# Side-chain swaps in a minibinder for a DUF2007 protein

The target is a DUF2007 domain-containing protein from Pseudomonadota.

Target sequence: MRAVLKTTDPVVLDFAANLLSQEGIESVVFDAHASVMDGSMGFLPRRLMVLDGDFARADTLLRAAVPDAM

Starting minibinder: NLEEEKEEKRKLYKRIYKARFNHFLRLLKESEEKREKFLKFLKRYVKKSPEKMETFKEFIKEQDSEYEEVKEKFKAVLEN

The predicted pose of the binder on its target:
Amino acid sequence: MRAVLKTTDPVVLDFAANLLSQEGIESVVFDAHASVMDGSMGFLPRRLMVLDGDFARADTLLRAAVPDAM
Amino acid sequence: NLEEEKEEKRKLYKRIYKARFNHFLRLLKESEEKREKFLKFLKRYVKKSPEKMETFKEFIKEQDSEYEEVKEKFKAVLEN
């Protein structure tokens, strides 16, 4: 799987996952793995992962839908 | 071919508007706070252009009449 989107904004992440699902693209959200124990780091990026074969389609869709998050 | 490229771009934006509309519908069940955050997100990232606005109008006409109240709220956000 490859990361198609990395964002700290939960609104962007939630919408992006739903857009991909609508287009028949499976996705999984990975949190930044943390050794991070500091509560002030609550804005660590989360990654939206897709299958390698779906990356090109997902990338095209997300660049059109949420260009600022890319 | 330029005509094929334009048509594919138009289809892409219709799918994006459909995703935005469906996500808004989902948020109606969750909370007003999440819905308002999503509307602010839409206003920030939606660019006004003749092509995008025309595609939006076509998308809205295609939506089911039972969602008329939701369609008006969504339309008002994107037009203002």
């Amino acid at each position: 799987m490859r990361a198609v989107l990395k964002t700290t904004d939960p609104v962007v992440l939630d919408f992006a996952a739903n857009l991909l699902s609508q287009e028949g693209i499976e996705s999984v959200v990975f949190d930044a793995h943390a050794s991070v124990m500091d509560g002030s780091m609550g804005f660590l990026p989360r990654r939206l992962m897709v299958l390698d074969g779906d990356f090109a389609r997902a990338d095209t869709l997300l660049r059109a839908a949420v260009p600022d998050a890319m | 071919n330029l005509e094929e490229e334009k048509e594919e771009k138009r289809k892409l934006y219709k799918r994006i508007y459909k995703a935005r509309f469906n996500h808004f519908l989902r948020l109606l069940k969750e909370s007003e706070e999440k819905r308002e955050k999503f509307l602010k997100f839409l206003k920030r990232y939606v660019k006004k252009s003749p092509e995008k606005m025309e595609t939006f109008k076509e998308f809205i006409k295609e939506q089911d009449s039972e969602y008329e109240e939701v369609k008006e709220k969504f339309k008002a956000v994107l037009e203002n």

All the structures and outcomes described here are computed predictions, and none comes from an experiment.

## The center of the interface

His23, on the binder's first helix, hydrogen-bonds to target Asp14 and Asn18 and rests against target Asp14 and Phe15. Does His23Arg reduce the binder's predicted affinity?

Result: Yes, predicted affinity falls, and the starting design remains the current lead. The variant has no reliably modelled binding position. A likely reason is that the compact histidine ring can pack and hydrogen-bond at once, which the long, flexible arginine may not manage in the same space.

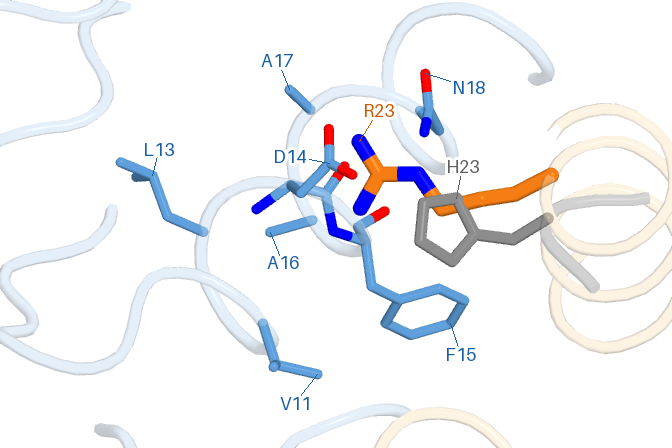
His23Arg overlaid on the earlier design's pose, with the old side chain in gray, the new one in orange and target residues, including Asp14, Phe15 and Asn18, in blue. Throughout, dashed lines are the polar contacts of just the one model drawn; only those that persist from model to model count as bonds in the text.

Phe38, on the binder's second helix, lies against target Val11 and Phe15. Relative to the current lead, is the Phe38Glu variant predicted to be a tighter or a looser binder?

Result: Looser, so the swap is dropped. How this variant sits on the target is uncertain. Val11 and Phe15 form a nonpolar patch on the target, probably a poor neighbor for a carboxylate that prefers to stay in water.

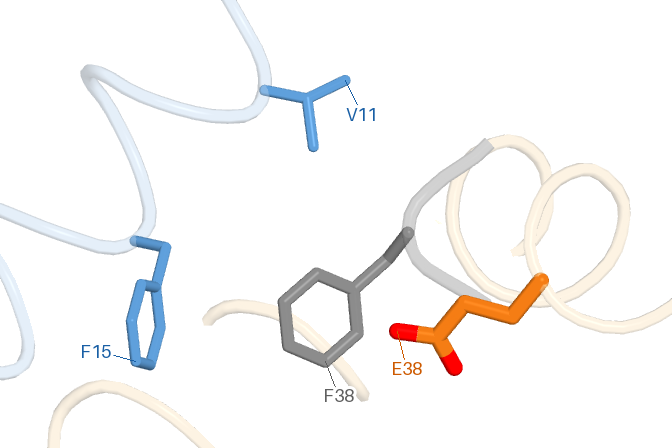
Phe38Glu overlaid on the earlier design's pose, beside target Val11 and Phe15.

## Along the second helix

Binder Lys37 only grazes target Val11. Is Lys37Phe harmful or helpful to modelled binding?

Result: Harmful, apparently, and lysine stays. No dependable arrangement of the complex emerges, and the faint original contact does little to explain the loss. Placing a hydrophobic ring near a hydrophobic target residue does not guarantee useful packing.

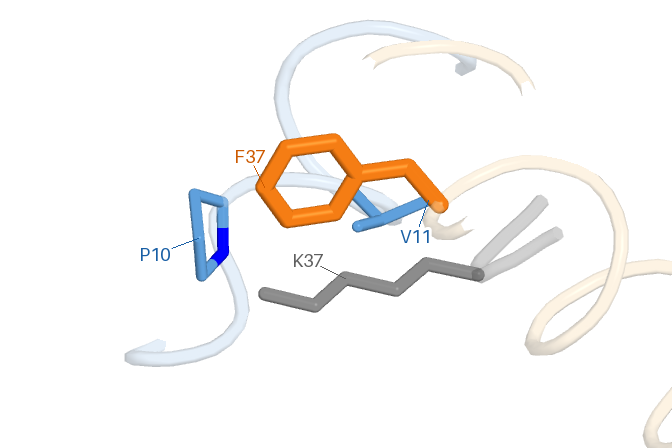
Lys37Phe with target Pro10 and Val11.

Further along the helix, binder Tyr45 leans on target Asp68. Would the binder be expected to bind better or worse after Tyr45Ser?

Result: Worse, apparently, so tyrosine is retained. The variant's contacts cannot be assigned with confidence. Serine keeps a hydroxyl but gives up the ring, and is probably too short to reach the surface that tyrosine covers.

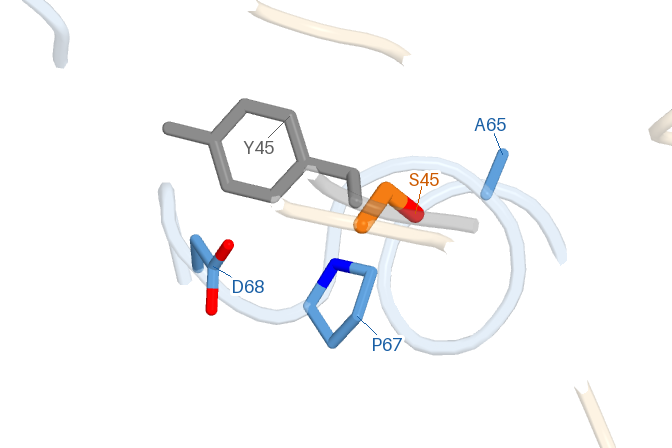
Tyr45Ser with target Ala65, Pro67 and Asp68.

Phe38Tyr adds a hydroxyl to the binder ring that meets target Val11 and Phe15. Does this swap reduce computed affinity?

Result: Yes, it reduces it, and the current lead is unchanged. The prediction does not settle on a placement for the variant. The hydroxyl adds both length and polarity, either of which may be unwelcome beside this nonpolar patch.

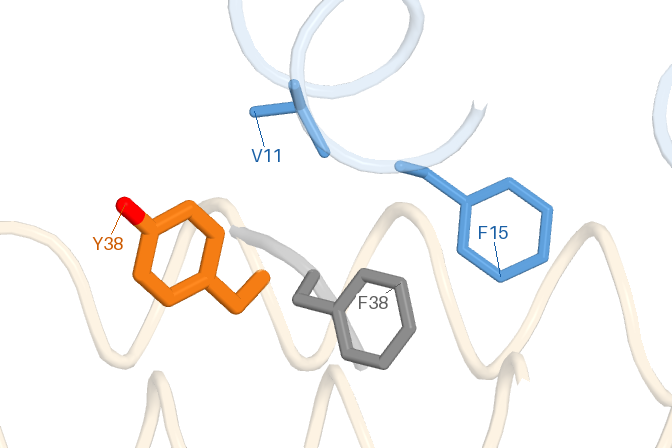
Phe38Tyr with target Val11 and Phe15.

Lys37Gln removes the charge from the binder side chain that brushes target Val11. Is this variant modelled as a tighter or a looser binder than the current lead?

Result: Neither; predicted affinity is about the same, although the variant's position on the target is in doubt. The swap is not kept. Taken with Lys37Phe, it suggests that this site tolerates a flexible polar side chain more readily than an aromatic one.

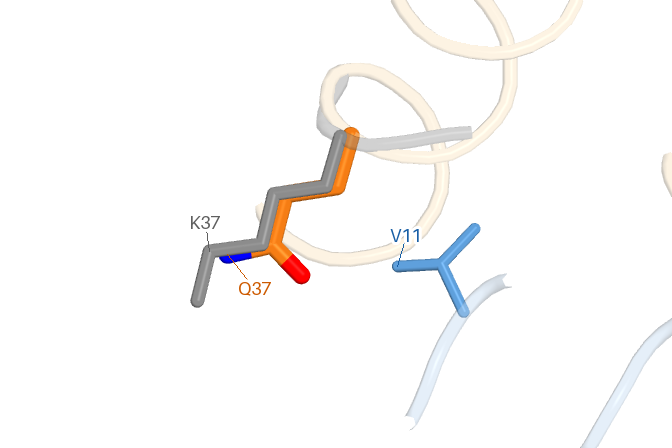
Lys37Gln with target Val11.

## Around target Phe15 and Asn18

Arg26, on the binder's first helix, forms a hydrogen bond with target Asn18. Is Arg26Asn harmful or helpful in the prediction?

Result: Neither, apparently, and the current lead stands. The shorter asparagine has no consistent contact with the target. The lost hydrogen bond seems to be worth little, perhaps because water can satisfy the same polar groups.

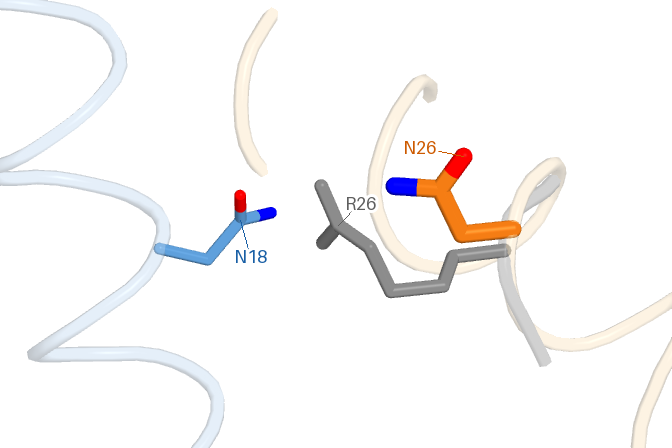
Arg26Asn with target Asn18.

Binder Phe38 contacts target Val11 and Phe15, while binder Tyr45 contacts target Asp68. Would predicted binding be better or worse after Phe38Lys and Tyr45Ser together?

Result: Worse, and neither swap is carried forward. There is no trustworthy picture of the new interface. A charge beside the nonpolar patch is a plausible cost, but Tyr45Ser is already unfavorable alone, so the lysine's share cannot be separated.

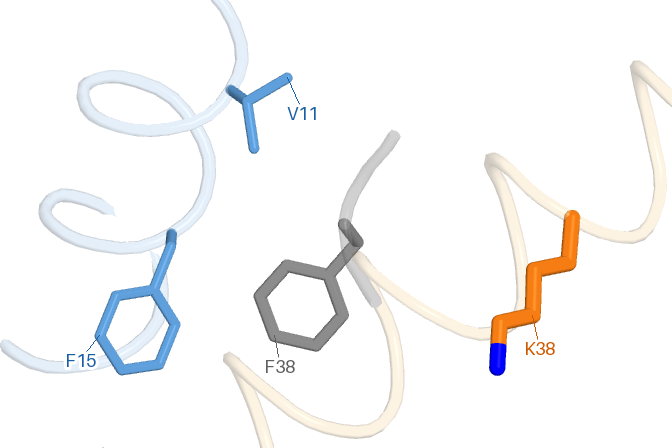
Phe38Lys overlaid on the earlier design's pose, with target Val11 and Phe15.

Ala19, on the binder's first helix, nestles against target Phe15 and Leu19 and shares a backbone hydrogen bond with target Gln22. Arg44, on its second helix, forms a salt bridge with target Asp9. Do Ala19Val and Arg44Ile together reduce predicted affinity?

Result: Yes, they reduce it, and both are discarded. The binding geometry becomes uncertain. Valine may crowd a space suited to alanine, and both new residues branch close to the backbone, which helices tend to disfavor. Either swap, or both, could be responsible.

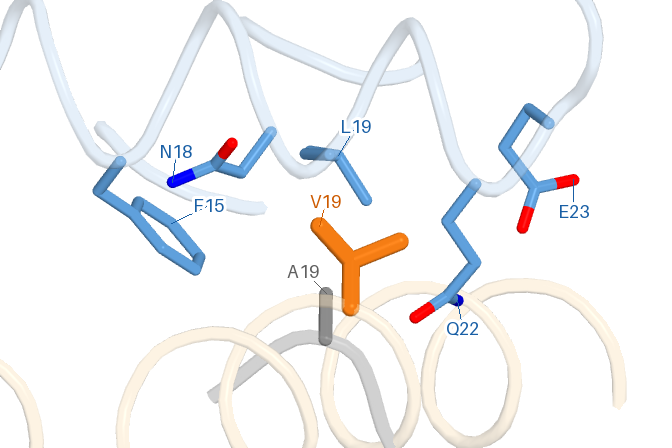
Ala19Val overlaid on the earlier design's pose, near target Phe15, Leu19 and Gln22.

Phe38Trp enlarges the binder's aromatic group next to target Val11 and Phe15. Compared with the current lead, is this variant expected to be a tighter or a looser binder?

Result: Looser, so it is set aside, again without a reliable bound arrangement. Tryptophan is largely nonpolar, so polarity alone seems an incomplete explanation at this position. Together with the tyrosine variant, it suggests that extra bulk fits poorly.

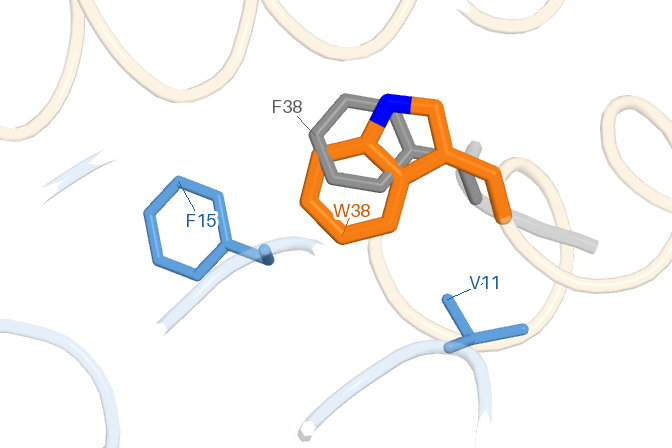
Phe38Trp with target Val11 and Phe15.

## The acidic edges

Arg44Lys keeps the positive charge of the binder residue that pairs with target Asp9, on a somewhat shorter side chain. Is it harmful or helpful to predicted binding?

Result: Helpful, apparently, and this variant becomes the current lead. Lys44 gives up the bridge to target Asp9 and only skims target Asp68, while binder Lys47 gains a salt bridge with that same Asp68. The benefit may come from this rearranged charge pairing, since the new lysine itself touches so little.

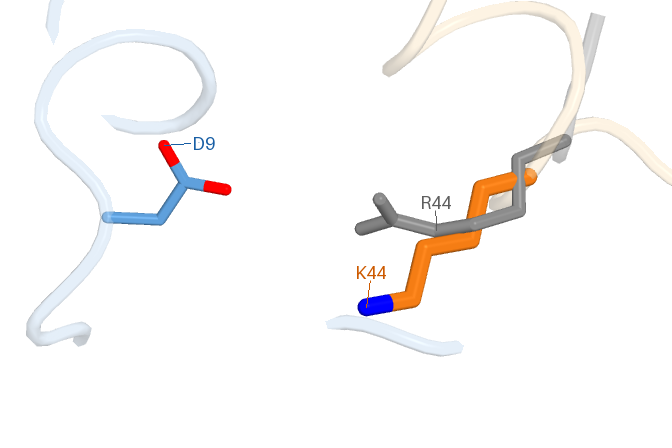
Arg44Lys with target Asp9.

On the binder's first helix, Arg15 has a salt bridge to target Glu23 and a backbone hydrogen bond with target Gln22. Would the binder be expected to bind better or worse after Arg15Lys?

Result: Neither, it should be similar, and the swap is not adopted. Lys15 keeps the salt bridge and lies against target Glu23, though the hydrogen bond is no longer seen. The added packing may offset that loss.

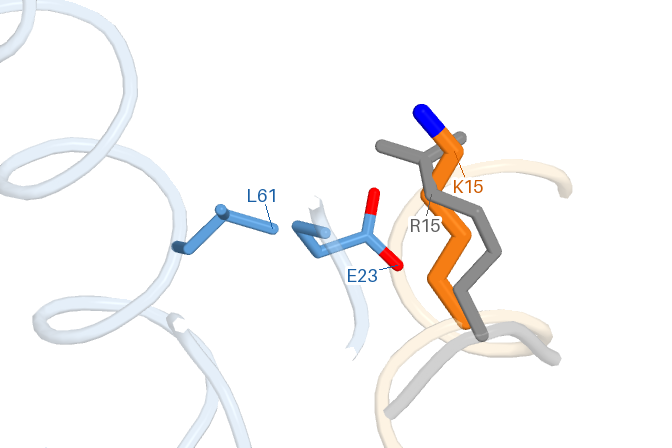
Arg15Lys with target Glu23 and Leu61.

In the current lead, binder Arg15 still engages target Gln22 and Glu23, while binder Arg26 scarcely reaches target Asn18. Is a variant with Arg15Ile and Arg26Lys a tighter or a looser binder in the prediction?

Result: Tighter, and both swaps join Arg44Lys in the current lead. Ile15 keeps the backbone hydrogen bond with target Gln22 and rests against target Glu23 without the salt bridge. Lys26 finds no lasting partner in this variant, and the bridge from binder Lys47 to target Asp68 disappears. Packing may be worth more here than the lost charge pairs, but neither swap is tested alone, so the gain belongs to the combination.

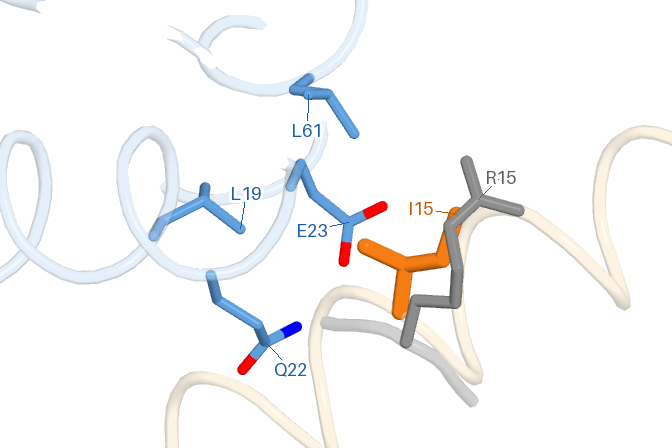
Arg15Ile with target Leu19, Gln22, Glu23 and Leu61.

## The nonpolar surface from target Phe15 to Ala64

Binder Phe38 now packs against only Phe15 of the target. Is Phe38Leu harmful or helpful to computed affinity?

Result: Helpful, apparently, and by a large margin, making this variant the current lead. Leu38 itself has no persistent target contact, but the interface shifts around it. Binder His23 trades packing against target Asp14 for a hydrogen bond to it, binder Lys37 gains a salt bridge with target Asp9, and binder Tyr45 settles against target Ala64. Hydrogen bonds are lost from binder Arg20 to the backbone of target Ala65 and from binder Asn22 to target Gln22.

One inference is that a smaller, still nonpolar side chain lets the helices seat more favorably. That would fit the poorer predictions for charged and larger residues here, although those come from an earlier design.

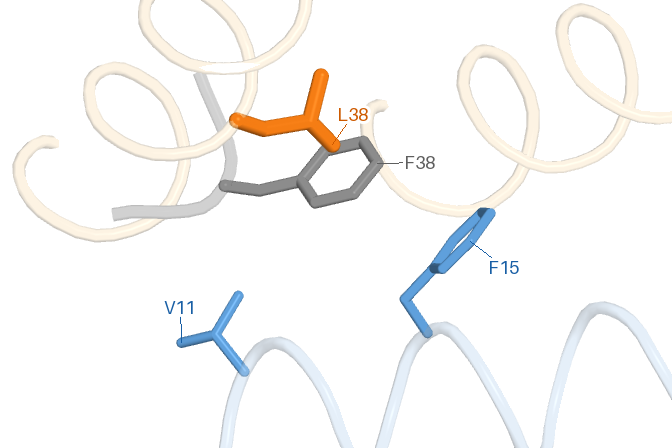
Phe38Leu with target Val11 and Phe15.

Leu12, on the binder's first helix, sits against target Ala64. Would modelled binding be better or worse after Leu12Gln?

Result: Far worse, so leucine stays. The variant cannot be placed on the target with any assurance. Glutamine is similar in size, which points to polarity as the likely problem: the methyl group of target Ala64 offers an amide no hydrogen-bonding partner.

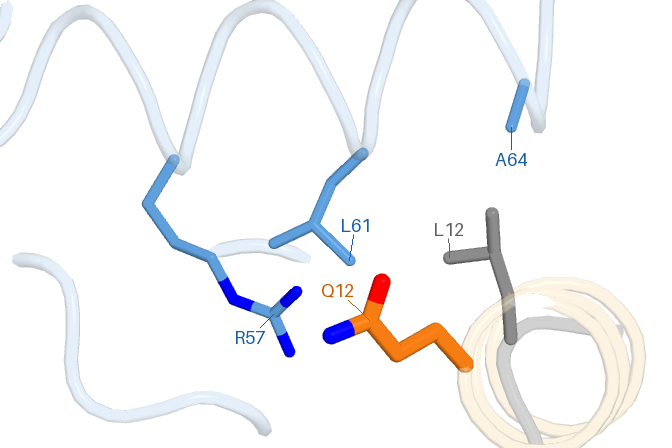
Leu12Gln overlaid on the earlier design's pose, with target Arg57, Leu61 and Ala64.

Binder Arg20, on the same helix, lies against target Phe15. Does Arg20Asn reduce the binder's predicted affinity?

Result: Yes, it reduces it sharply, and arginine is kept. Asn20 still touches target Phe15, and binder His23 gains a hydrogen bond to target Asn18, but the salt bridge from binder Lys37 to target Asp9 is lost. A short, neutral side chain may cover the ring less well and complement this acidic site less well, though the contacts do not fully explain so large a drop.

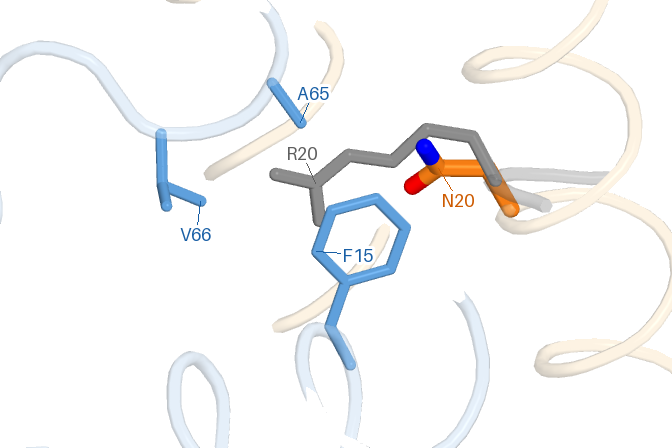
Arg20Asn with target Phe15, Ala65 and Val66.

## The whole interface

The best design overall carries Arg15Ile, Arg26Lys, Phe38Leu and Arg44Lys. It is predicted to bind far better than the starting design, and its interface is modelled with confidence.

Final sequence: NLEEEKEEKRKLYKIIYKARFNHFLKLLKESEEKREKLLKFLKKYVKKSPEKMETFKEFIKEQDSEYEEVKEKFKAVLEN

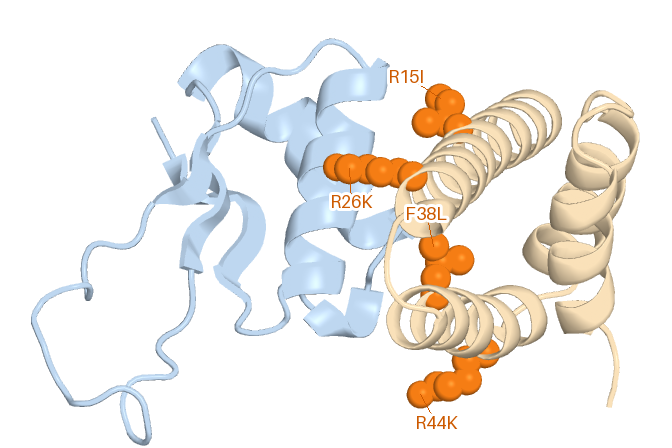
The final complex, with the target in pale blue, the binder in pale orange and the side chains that differ from the start as orange spheres.

What does this target want from a binder? The predictions favor close packing over its nonpolar surface. On the binder's first helix, Leu12 and Ile16 cover target Ala64, with Ile16 also reaching target Ala65, while binder Ala19, Arg20 and His23 gather around target Phe15. The variants support a hydrophobic residue at binder position 12, the long arginine at 20 and the compact, hydrogen-bonding histidine at 23. A small residue at 19 and isoleucine at 15 also appear suitable, though that evidence comes from paired swaps.

On the binder's second helix, the predictions favor a modest nonpolar side chain, leucine, at 38. They also favor tyrosine at 45, which covers target Ala64 and Ala65 and hydrogen-bonds to the backbone of the former. Binder Phe41 and Lys34 meet target Val66 and Val11 respectively, but are untested. Flexible positive residues suit the acidic edges: in the final model, binder Lys26 pairs with target Asp14 and binder Lys37 with target Asp9, and lysine is preferred to arginine at 44. Individual salt bridges, however, come and go as the design improves.

Above all, the predictions argue against a polar residue such as glutamine at binder position 12 and a short one such as asparagine at 20. They also disfavor arginine at 23, phenylalanine at 37, serine at 45, and charge or added bulk at 38.